Designing a nanobody against RsfS

The binder covers a surface of the ribosomal silencing factor RsfS from Mariprofundus erugo where helix, strand and loop residues form a patch of aromatic and aliphatic side chains, with charged groups nearby. Every structure here is predicted, and every verdict on binding comes from those predictions, with nothing measured.

Target sequence: MAKDQEILEELTTAVVEALEDKKATDLLVIDVRGRCDFTDRFVLASGRSDRQLKALAQSVSEVAHRYTLPAKIEGLDAAEWLLIDLGDLVVHLFLPEVRESFQLERLWAAPAGAKSAL

Starting nanobody, 121 residues: EVQLVESGGGLVQAGGSLRLSCAASGRTSSIDVIGWFRQAPGKERTFVARIASADGDTYYADSVKGRFTISRDNAKNTVYLQMNSLKPEDTAIYYCAALVERRGELPELYWGQGTQVTVSS

The two are predicted to dock like this:
């Protein structure tokens, strides 16, 4: 448990750093333990375009490879919302208007990022 | 598939109360979160409140905190929104929404048809 939590923290840090390096915005980490039955944590981030979302997802996939994790990307057809499943961590990447419309962080009760902190 | 039906809307004087119901049917065991949103005329739909299925945790928008209470009847697959101390600015169509997430799939958000709440001054 403590060791697994330490590994999750390292993975989360690496994912957040990769997203920041590719200029993602409105990054948010949500603890979903006890509420979601298939993962412990979400990382949410926004990108300006479908091309940036794909680049962000590729960077997350490279982090997954370093941790010997599979990384399947969902949503590539429309490229408005991408999901990358890393097991104990799931990454959600959005165009901003899709994120505002869906309000995933409010539904899971995470504090909104600085942009939606009203 | 999940289907949601709202009820309990109506006309009420400022200061009054209403209780909205959201009855869920279909694959209800897969629902992670049920919540309420509202849309005032000419405005965007905004978050009101939600309740998590797993632990019953509740979360409210600041504009309704202390006046609205969300609750769930586990046996009936029904979520309630008790609205007290209603104000004219609470006038809106209220929508129930159910969030479903599965491993490896994009989340789905199912919506009801909405129920009108009108608060007169």
């Amino acid at each position: 448990m403590a060791k697994d939590q330490e590994i999750l923290e390292e993975l989360t840090t690496a994912v957040v750093e990769a997203l920041e390096d590719k200029k993602a915005t409105d990054l948010l980490v949500i603890d979903v333990r006890g509420r979601c039955d298939f993962t412990d944590r979400f990382v949410l981030a926004s990108g300006r375009s479908d091309r940036q979302l794909k680049a962000l997802a590729q960077s997350v996939s490279e982090v997954a490879h370093r941790y010997t994790l599979p990384a399947k990307i969902e949503g590539l057809d429309a490229a408005e919302w991408l999901l990358i499943d890393l097991g104990d961590l799931v990454v959600h990447l959005f165009l901003p208007e899709v994120r505002e419309s869906f309000q995933l962080e409010r539904l899971w009760a995470a504090p909104a990022g600085a942009k939606s902190a009203l | 598939e999940v289907q949601l039906v709202e009820s309990g809307g109506g006309l009420v004087q400022a200061g009054g109360s209403l209780r909205l119901s959201c009855a869920a049917s279909g694959r209800t065991s897969s629902i992670d979160v049920i919540g309420w949103f509202r849309q005032a005329p000419g405005k965007e739909r905004t978050f009101v409140a939600r309740i998590a299925s797993a632990d019953g945790d509740t979360y409210y928008a600041d504009s309704v905190k202390g006046r609205f209470t969300i609750s769930r009847d586990n046996a009936k697959n029904t979520v309630y929104l008790q609205m007290n101390s209603l104000k004219p600015e609470d006038t809106a169509i209220y929508y129930c929404a159910a969030l479903v997430e599965r491993r490896g799939e994009l989340p789905e958000l199912y919506w009801g048809q909405g129920t009108q709440v009108t608060v007169s001054s």

Numbering runs sequentially along each chain and follows no antibody scheme. Of the binder's three recognition loops, CDR1 rests on target Leu107 and Trp108, CDR2 offers Asp55 and Asp57 to target Arg35, and CDR3 spreads over target Phe38, Trp81, Asp85 and Phe102. All edits are in the binder. Each mutant is made from the running best, initially the starting nanobody, and compared with it.

1. Problem: How would you categorise p.Ala52Gln/p.Glu101Met: affinity-enhancing, affinity-reducing or affinity-neutral? Solution: Affinity-enhancing, by prediction, and both edits carry forward. In CDR2, Ala52 only grazes target Arg35, whereas glutamine lies against it and hydrogen bonds to the backbone of target Trp108. In CDR3, Met101 gives up the glutamate's hydrogen bond to target Trp108 but stays among target Phe38, Phe42 and Trp108. An uncharged chain plausibly suits these rings better, though either edit could supply the gain.

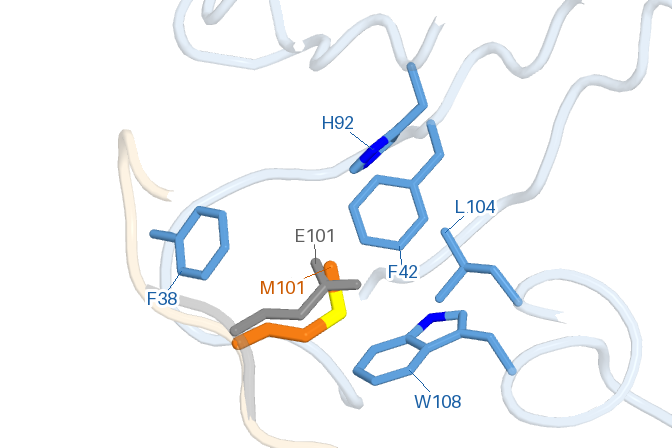
The p.Glu101Met edit, with the old side chain gray, the new one orange, and target Phe38, Phe42, His92, Leu104 and Trp108 blue. Dashes in these pictures mark polar contacts in a single prediction; the discussion ignores those that don't recur across predictions.

2. Problem: Does p.Glu105Arg/p.Glu108Ile reduce binding to the target? Solution: No, predicted binding increases, and this mutant becomes the running best. Binder residue 105 brushes target Leu83 before and after, with arginine also skimming target Glu74, while binder residue 108 has no steady contact in either form. Binder Met101 gains target Leu104. Removing acids from CDR3 may ease repulsion from acidic target residues, but such faint contacts explain little.

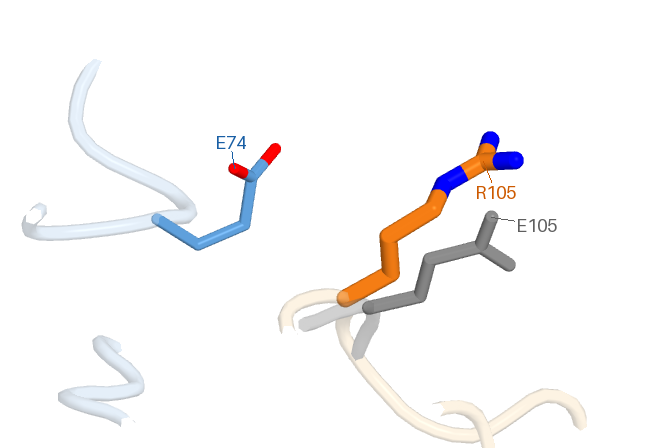
The p.Glu105Arg edit with target Glu74.

3. Problem: How does p.Tyr59Thr/p.Gly104Arg rate as a modification to binding? Solution: Harmful, the prediction suggests. In CDR2, Tyr59 lightly touches target Arg106, Ala109 and Pro111, of which threonine reaches only Ala109. In CDR3, Arg104 presses on target Asp85, which glycine merely grazes, and binder Arg103 loses its salt bridge to that acid. The new arginine may displace its neighbour, although the two edits cannot be separated.

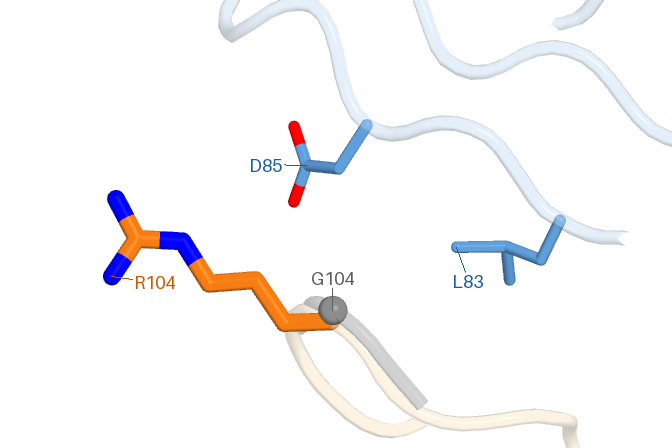
The p.Gly104Arg edit with target Leu83 and Asp85.

4. Problem: Is binding increased, decreased or unchanged by p.Arg50Val/p.Arg103Glu? Solution: Decreased, as modelled. In CDR2, Val50 still meets target Leu107 but lacks the arginine's hydrogen bonds to the backbone of target Leu107 and Ala109. In CDR3, Glu103 stays on target Phe38 but loses the hydrogen bond to its backbone, and the salt bridge with target Asp85 gives way to neighbouring negative charges. Either loss could account for the result.

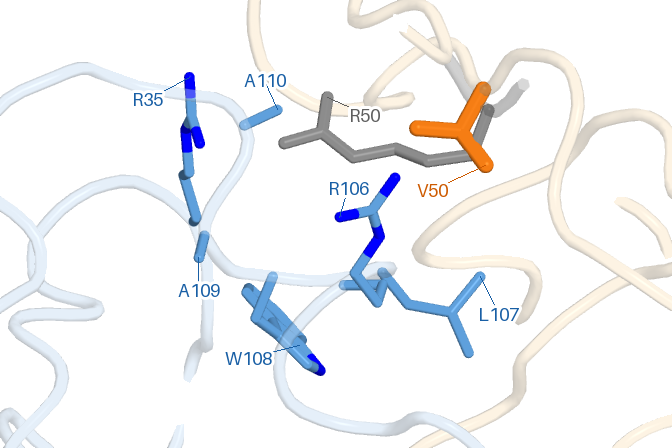
The p.Arg50Val edit with target Arg35, Leu107, Trp108 and Ala109.

5. Problem: For binding, do we keep or toss p.Tyr59Pro? Solution: Toss; predicted binding worsens greatly. Proline trades the tyrosine's light touches for firmer contact with target Pro111. Although binder Arg50 gains target Trp108, binder Val33 loses target Leu107, and binder Ala54 and Asp57 no longer rest against target Arg35. Proline restricts the backbone and has no amide hydrogen, so these scattered changes may reflect distortion around CDR2.

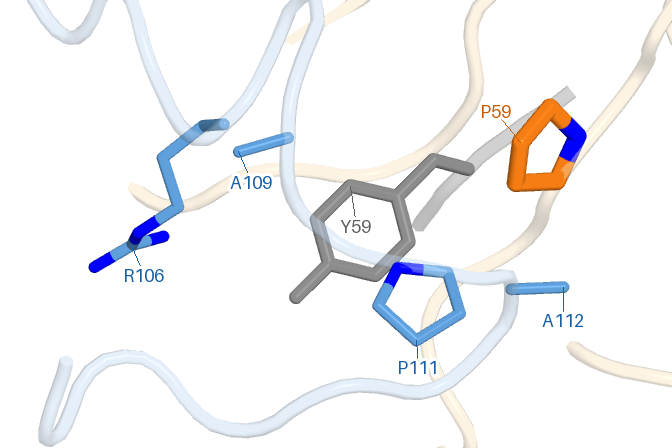
The p.Tyr59Pro edit with target Arg106, Ala109 and Pro111.

6. Problem: Is p.Gln52Phe affinity-enhancing, affinity-reducing or affinity-neutral? Solution: Affinity-reducing, by computation. The ring keeps the glutamine's contact with target Arg35 and adds target Trp108. However, binder Asp32, Ala54 and Met101 lose contact with target Trp108, Arg35 and Leu104, respectively. The rigid side chain seems to win its place at its neighbours' expense.

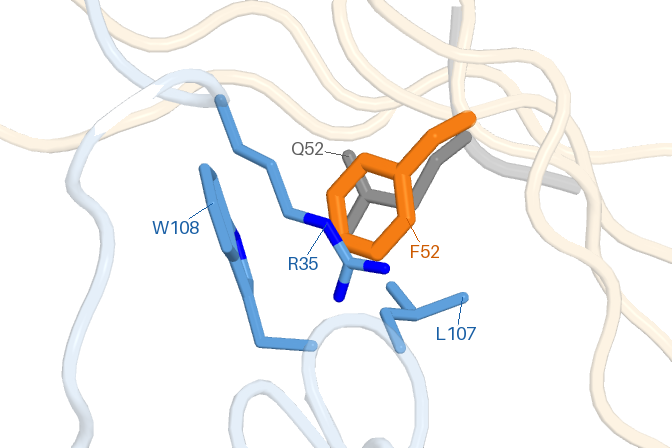
The p.Gln52Phe edit with target Arg35, Leu107 and Trp108.

7. Problem: Does p.Ala54Glu/p.Leu106Val reduce binding? Solution: Yes, predicted binding falls sharply. In CDR2, Ala54 sits against target Arg35, but glutamate forms no salt bridge there and only grazes target Gly34. In CDR3, Leu106 spans target Trp81 and Leu83, while the shorter valine holds only Trp81. Each edit removes a close contact, and both may contribute.

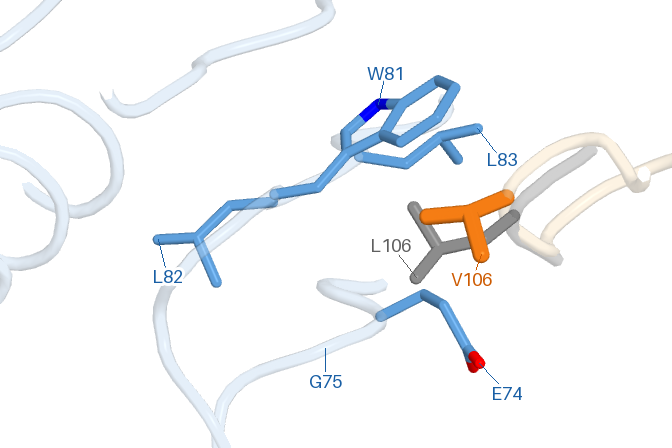
The p.Leu106Val edit with target Glu74, Trp81 and Leu83.

8. Problem: How would you rate p.Gly104Asp/p.Arg105Tyr for binding? Solution: Very harmful, according to the model. Binder Asp104 gains a salt bridge to target Lys72, but also puts negative charge beside target Asp85, where glycine brings none. Binder Tyr105 skims target Glu74 and Leu83 as arginine does, and binder Arg50 loses its hydrogen bond to target Ala109. A more negative loop probably suits this acidic patch poorly.

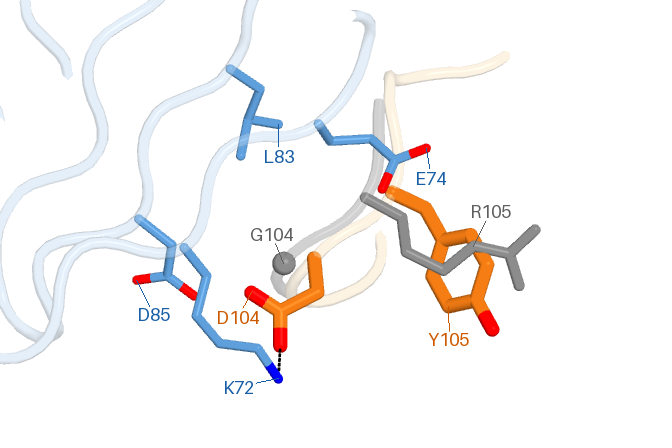
The p.Gly104Asp/p.Arg105Tyr edits with target Lys72, Glu74, Leu83 and Asp85.

9. Problem: Would you classify binding after p.Tyr59Arg/p.Arg103Tyr as increased, decreased or unchanged? Solution: Greatly decreased, in the prediction. Binder Arg59, like the tyrosine, makes only glancing contacts around target Ala109. Binder Tyr103 still lies on target Phe38, but without the arginine's hydrogen bond to that backbone or its salt bridge to target Asp85. These polar losses are the likelier cause, though neither edit is isolated.

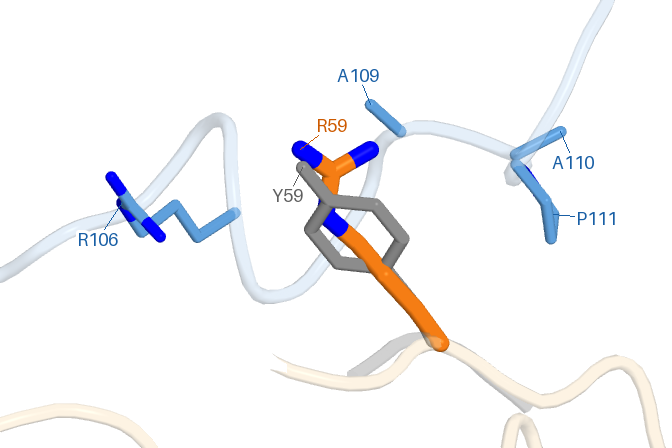
The p.Tyr59Arg edit with target Arg106, Ala109, Ala110 and Pro111.

10. Problem: Keep or toss p.Leu109Phe, binding-wise? Solution: Keep; predicted binding improves greatly, making this the running best. In CDR3, Leu109 rests on target Phe102 alone, whereas phenylalanine reaches target Trp81, Phe102 and Leu107. Binder framework residue Phe47 also gains target Gln103 and Leu107, although binder Leu99 loses target Phe102 and Leu104. The larger ring appears to fill a hydrophobic space between the target's strand and helix residues.

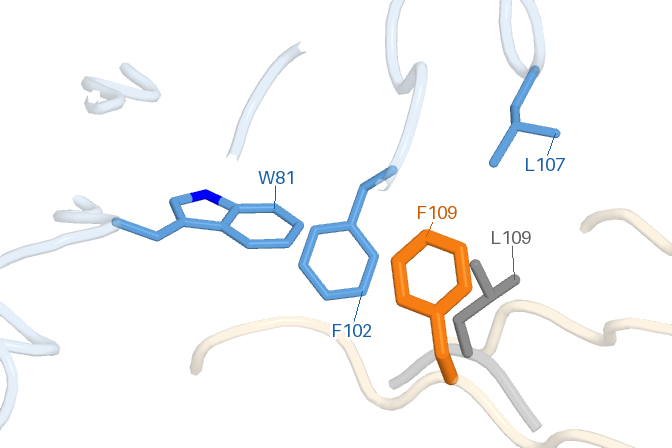
The p.Leu109Phe edit with target Trp81, Phe102 and Leu107.

11. Problem: Which category fits p.Met101Leu/p.Arg103Phe: affinity-enhancing, affinity-reducing or affinity-neutral? Solution: Strongly affinity-reducing, as computed. Binder Leu101 keeps the methionine's aromatic partners and adds target Cys36. Binder Phe103 stays on target Phe38 but forfeits the arginine's hydrogen bond and salt bridge, and the backbone of binder Gly104 loses its hydrogen bond to target Asp85. Hydrophobic contact apparently cannot replace this polar network.

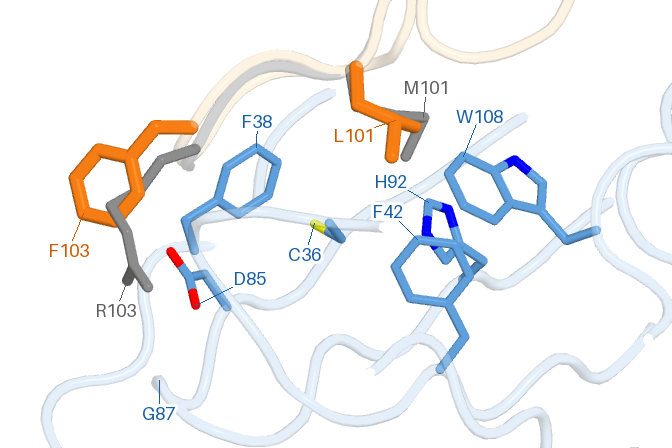
The p.Met101Leu/p.Arg103Phe edits with target Cys36, Phe38, Phe42, Asp85 and Trp108.

12. Problem: Does p.Leu106Glu reduce binding to the target? Solution: Yes, the predicted reduction is large. The binder's leucine lies across target Trp81 and Leu83, while glutamate leaves Trp81 and only brushes target Glu74, Gly75 and Leu83. This single edit points to the value of a nonpolar side chain here, and bringing an acid near target Glu74 may add to the cost.

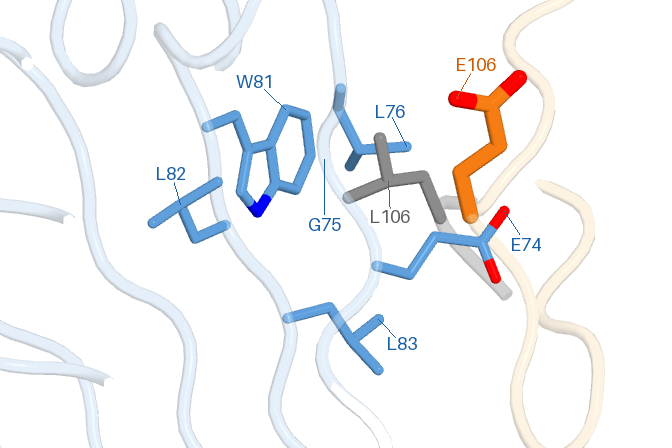
The p.Leu106Glu edit with target Glu74, Gly75, Trp81 and Leu83.

13. Problem: What rating does p.Arg103Met/p.Gly104Tyr earn for binding? Solution: Harmful, going by the prediction. Binder Met103 retains contact with target Phe38 but none of the arginine's polar bonds. Binder Tyr104 preserves the glycine's backbone hydrogen bond to target Asp85 and also leans on that residue. This may explain why the setback is milder than in mutant 11, although the mutants differ in several ways.

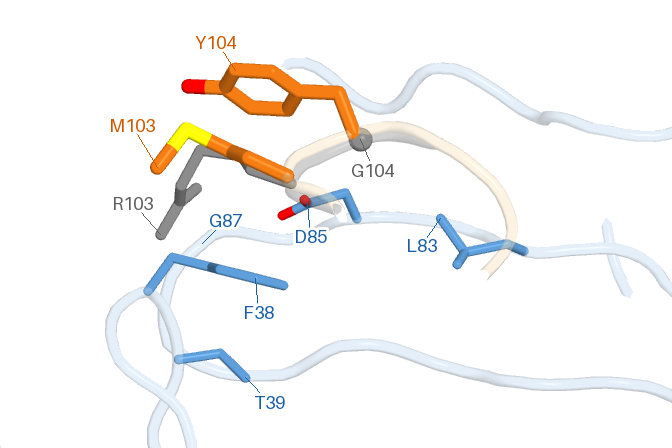
The p.Arg103Met/p.Gly104Tyr edits with target Phe38, Leu83 and Asp85.

14. Problem: Does p.Ala54Val leave binding increased, decreased or unchanged? Solution: Decreased, as predicted. Both alanine and valine sit against target Arg35. Binder Asp57 settles onto that arginine too, while binder Phe47 loses target Gln103. These contacts do not clearly explain the decline.

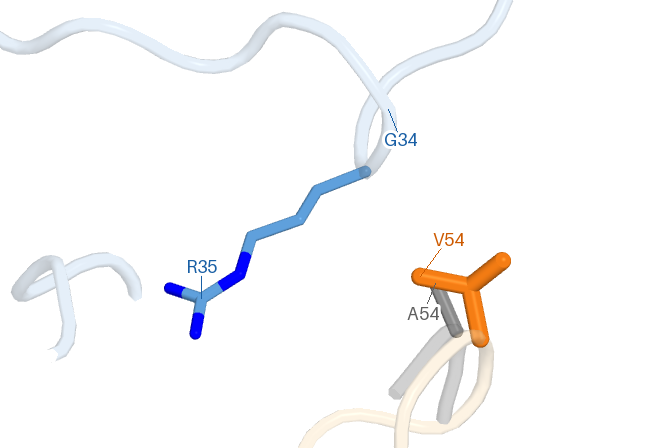
The p.Ala54Val edit with target Gly34 and Arg35.

15. Problem: As far as binding goes, is p.Arg50Ile one to keep or toss? Solution: Toss; modelled binding is far worse. Isoleucine still touches target Leu107 and removes a like charge beside target Arg35, but cannot make the arginine's hydrogen bonds to the backbone of target Arg106, Leu107 and Ala109. Binder Phe37 and Phe47 also lose contacts, while binder Tyr59 gains a hydrogen bond to target Arg35. The bonds to the backbone seem to outweigh the repulsion, consistent with mutant 4.

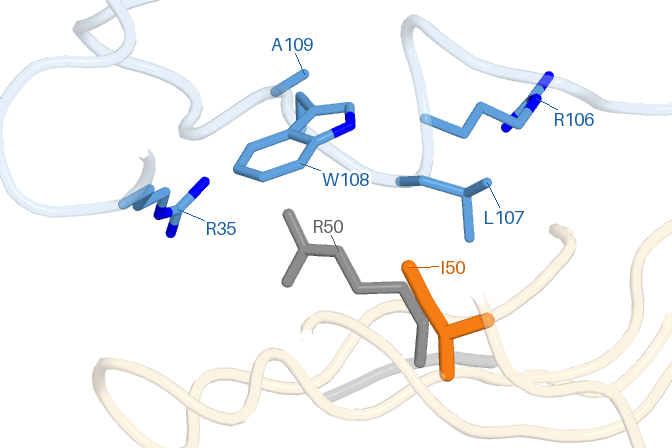
The p.Arg50Ile edit with target Arg35, Arg106, Leu107 and Ala109.

16. Problem: Would you call p.Met101Leu/p.Leu106Arg affinity-enhancing, affinity-reducing or affinity-neutral? Solution: Strongly affinity-reducing, in the model. Binder Leu101 again adds target Cys36. The binder's new Arg106 keeps target Trp81 and gains a salt bridge and a hydrogen bond with target Glu74, yet abandons target Leu83. Valine and glutamate also lose their hold on Leu83, suggesting a shared cause, though Leu101 may contribute here.

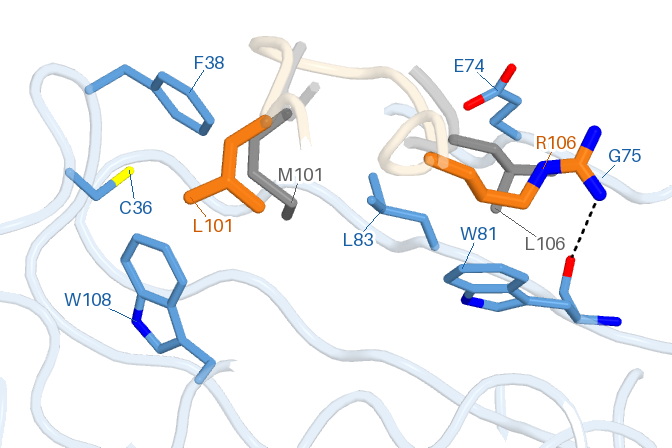
The p.Met101Leu/p.Leu106Arg edits with target Cys36, Phe38, Glu74, Trp81 and Leu83.

17. Problem: How should we rate the effect of p.Ala54Asp/p.Arg103Ala on binding? Solution: Very harmful, by prediction. Binder Asp54 exchanges the alanine's close fit against target Arg35 for a salt bridge. Binder Ala103 still meets target Phe38, but the hydrogen bond there and the salt bridge to target Asp85 disappear, as does the bond from binder Arg50 to target Ala109. The new charge pair seemingly fails to repay these losses.

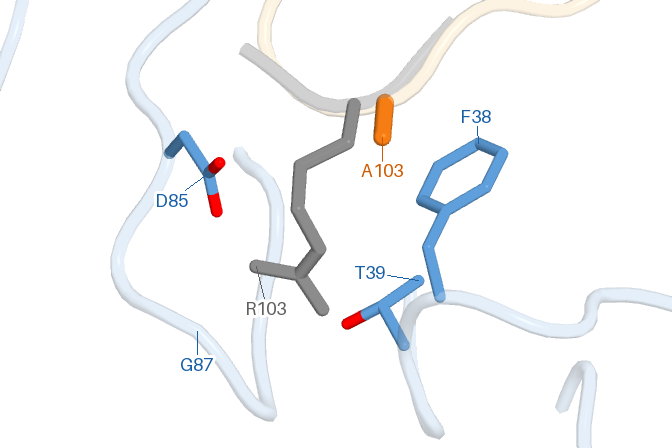
The p.Arg103Ala edit with target Phe38, Thr39, Asp85 and Gly87.

The overall best is mutant 10, which carries p.Ala52Gln/p.Glu101Met/p.Glu105Arg/p.Glu108Ile/p.Leu109Phe. It is predicted to bind far better than the starting nanobody, and its interface is modelled with confidence.

Final sequence: EVQLVESGGGLVQAGGSLRLSCAASGRTSSIDVIGWFRQAPGKERTFVARIQSADGDTYYADSVKGRFTISRDNAKNTVYLQMNSLKPEDTAIYYCAALVMRRGRLPIFYWGQGTQVTVSS

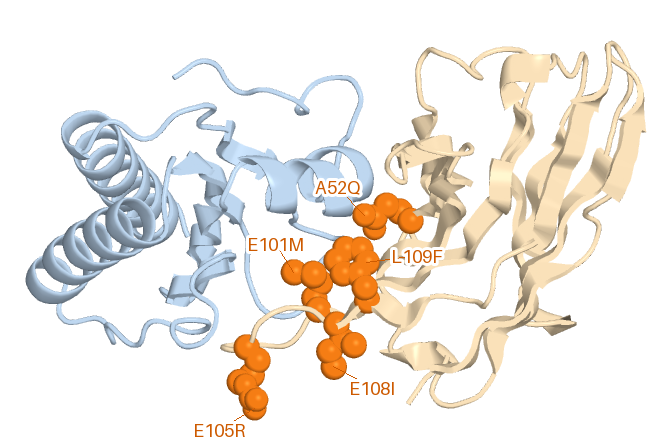
The whole final complex, with the target pale blue, the binder pale orange and the side chains that differ from the start as orange spheres.

What, then, does this target want from a binder? The predictions favor a hydrophobic centre supplied by CDR3. Single edits support phenylalanine at binder position 109, against target Trp81, Phe102 and Leu107, and leucine at 106, across target Trp81 and Leu83. Binder Met101 fits among target Phe38, Phe42 and Trp108, though it shares its credit with Gln52. Binder Arg105 and Ile108 are likewise supported only as a pair.

Around that centre, the predictions favor arginine at binder position 50, bonding to the target backbone, and at 103, linking target Phe38 and Asp85. Every mutant that replaces Arg103 fares worse, although each carries a second edit. Beside target Arg35, the best design keeps Asp55 and Asp57 as salt-bridge partners, along with flexible Gln52 and small Ala54, and beside target Asp85 it keeps Gly104.

The predictions argue against proline at binder position 59, extra bulk at 52 or 54, a charged residue at 106, acids close to target Asp85, and nonpolar replacements for Arg50 or Arg103. On this surface, a new salt bridge or ring contact is not expected to help much if an established anchor is lost along with it.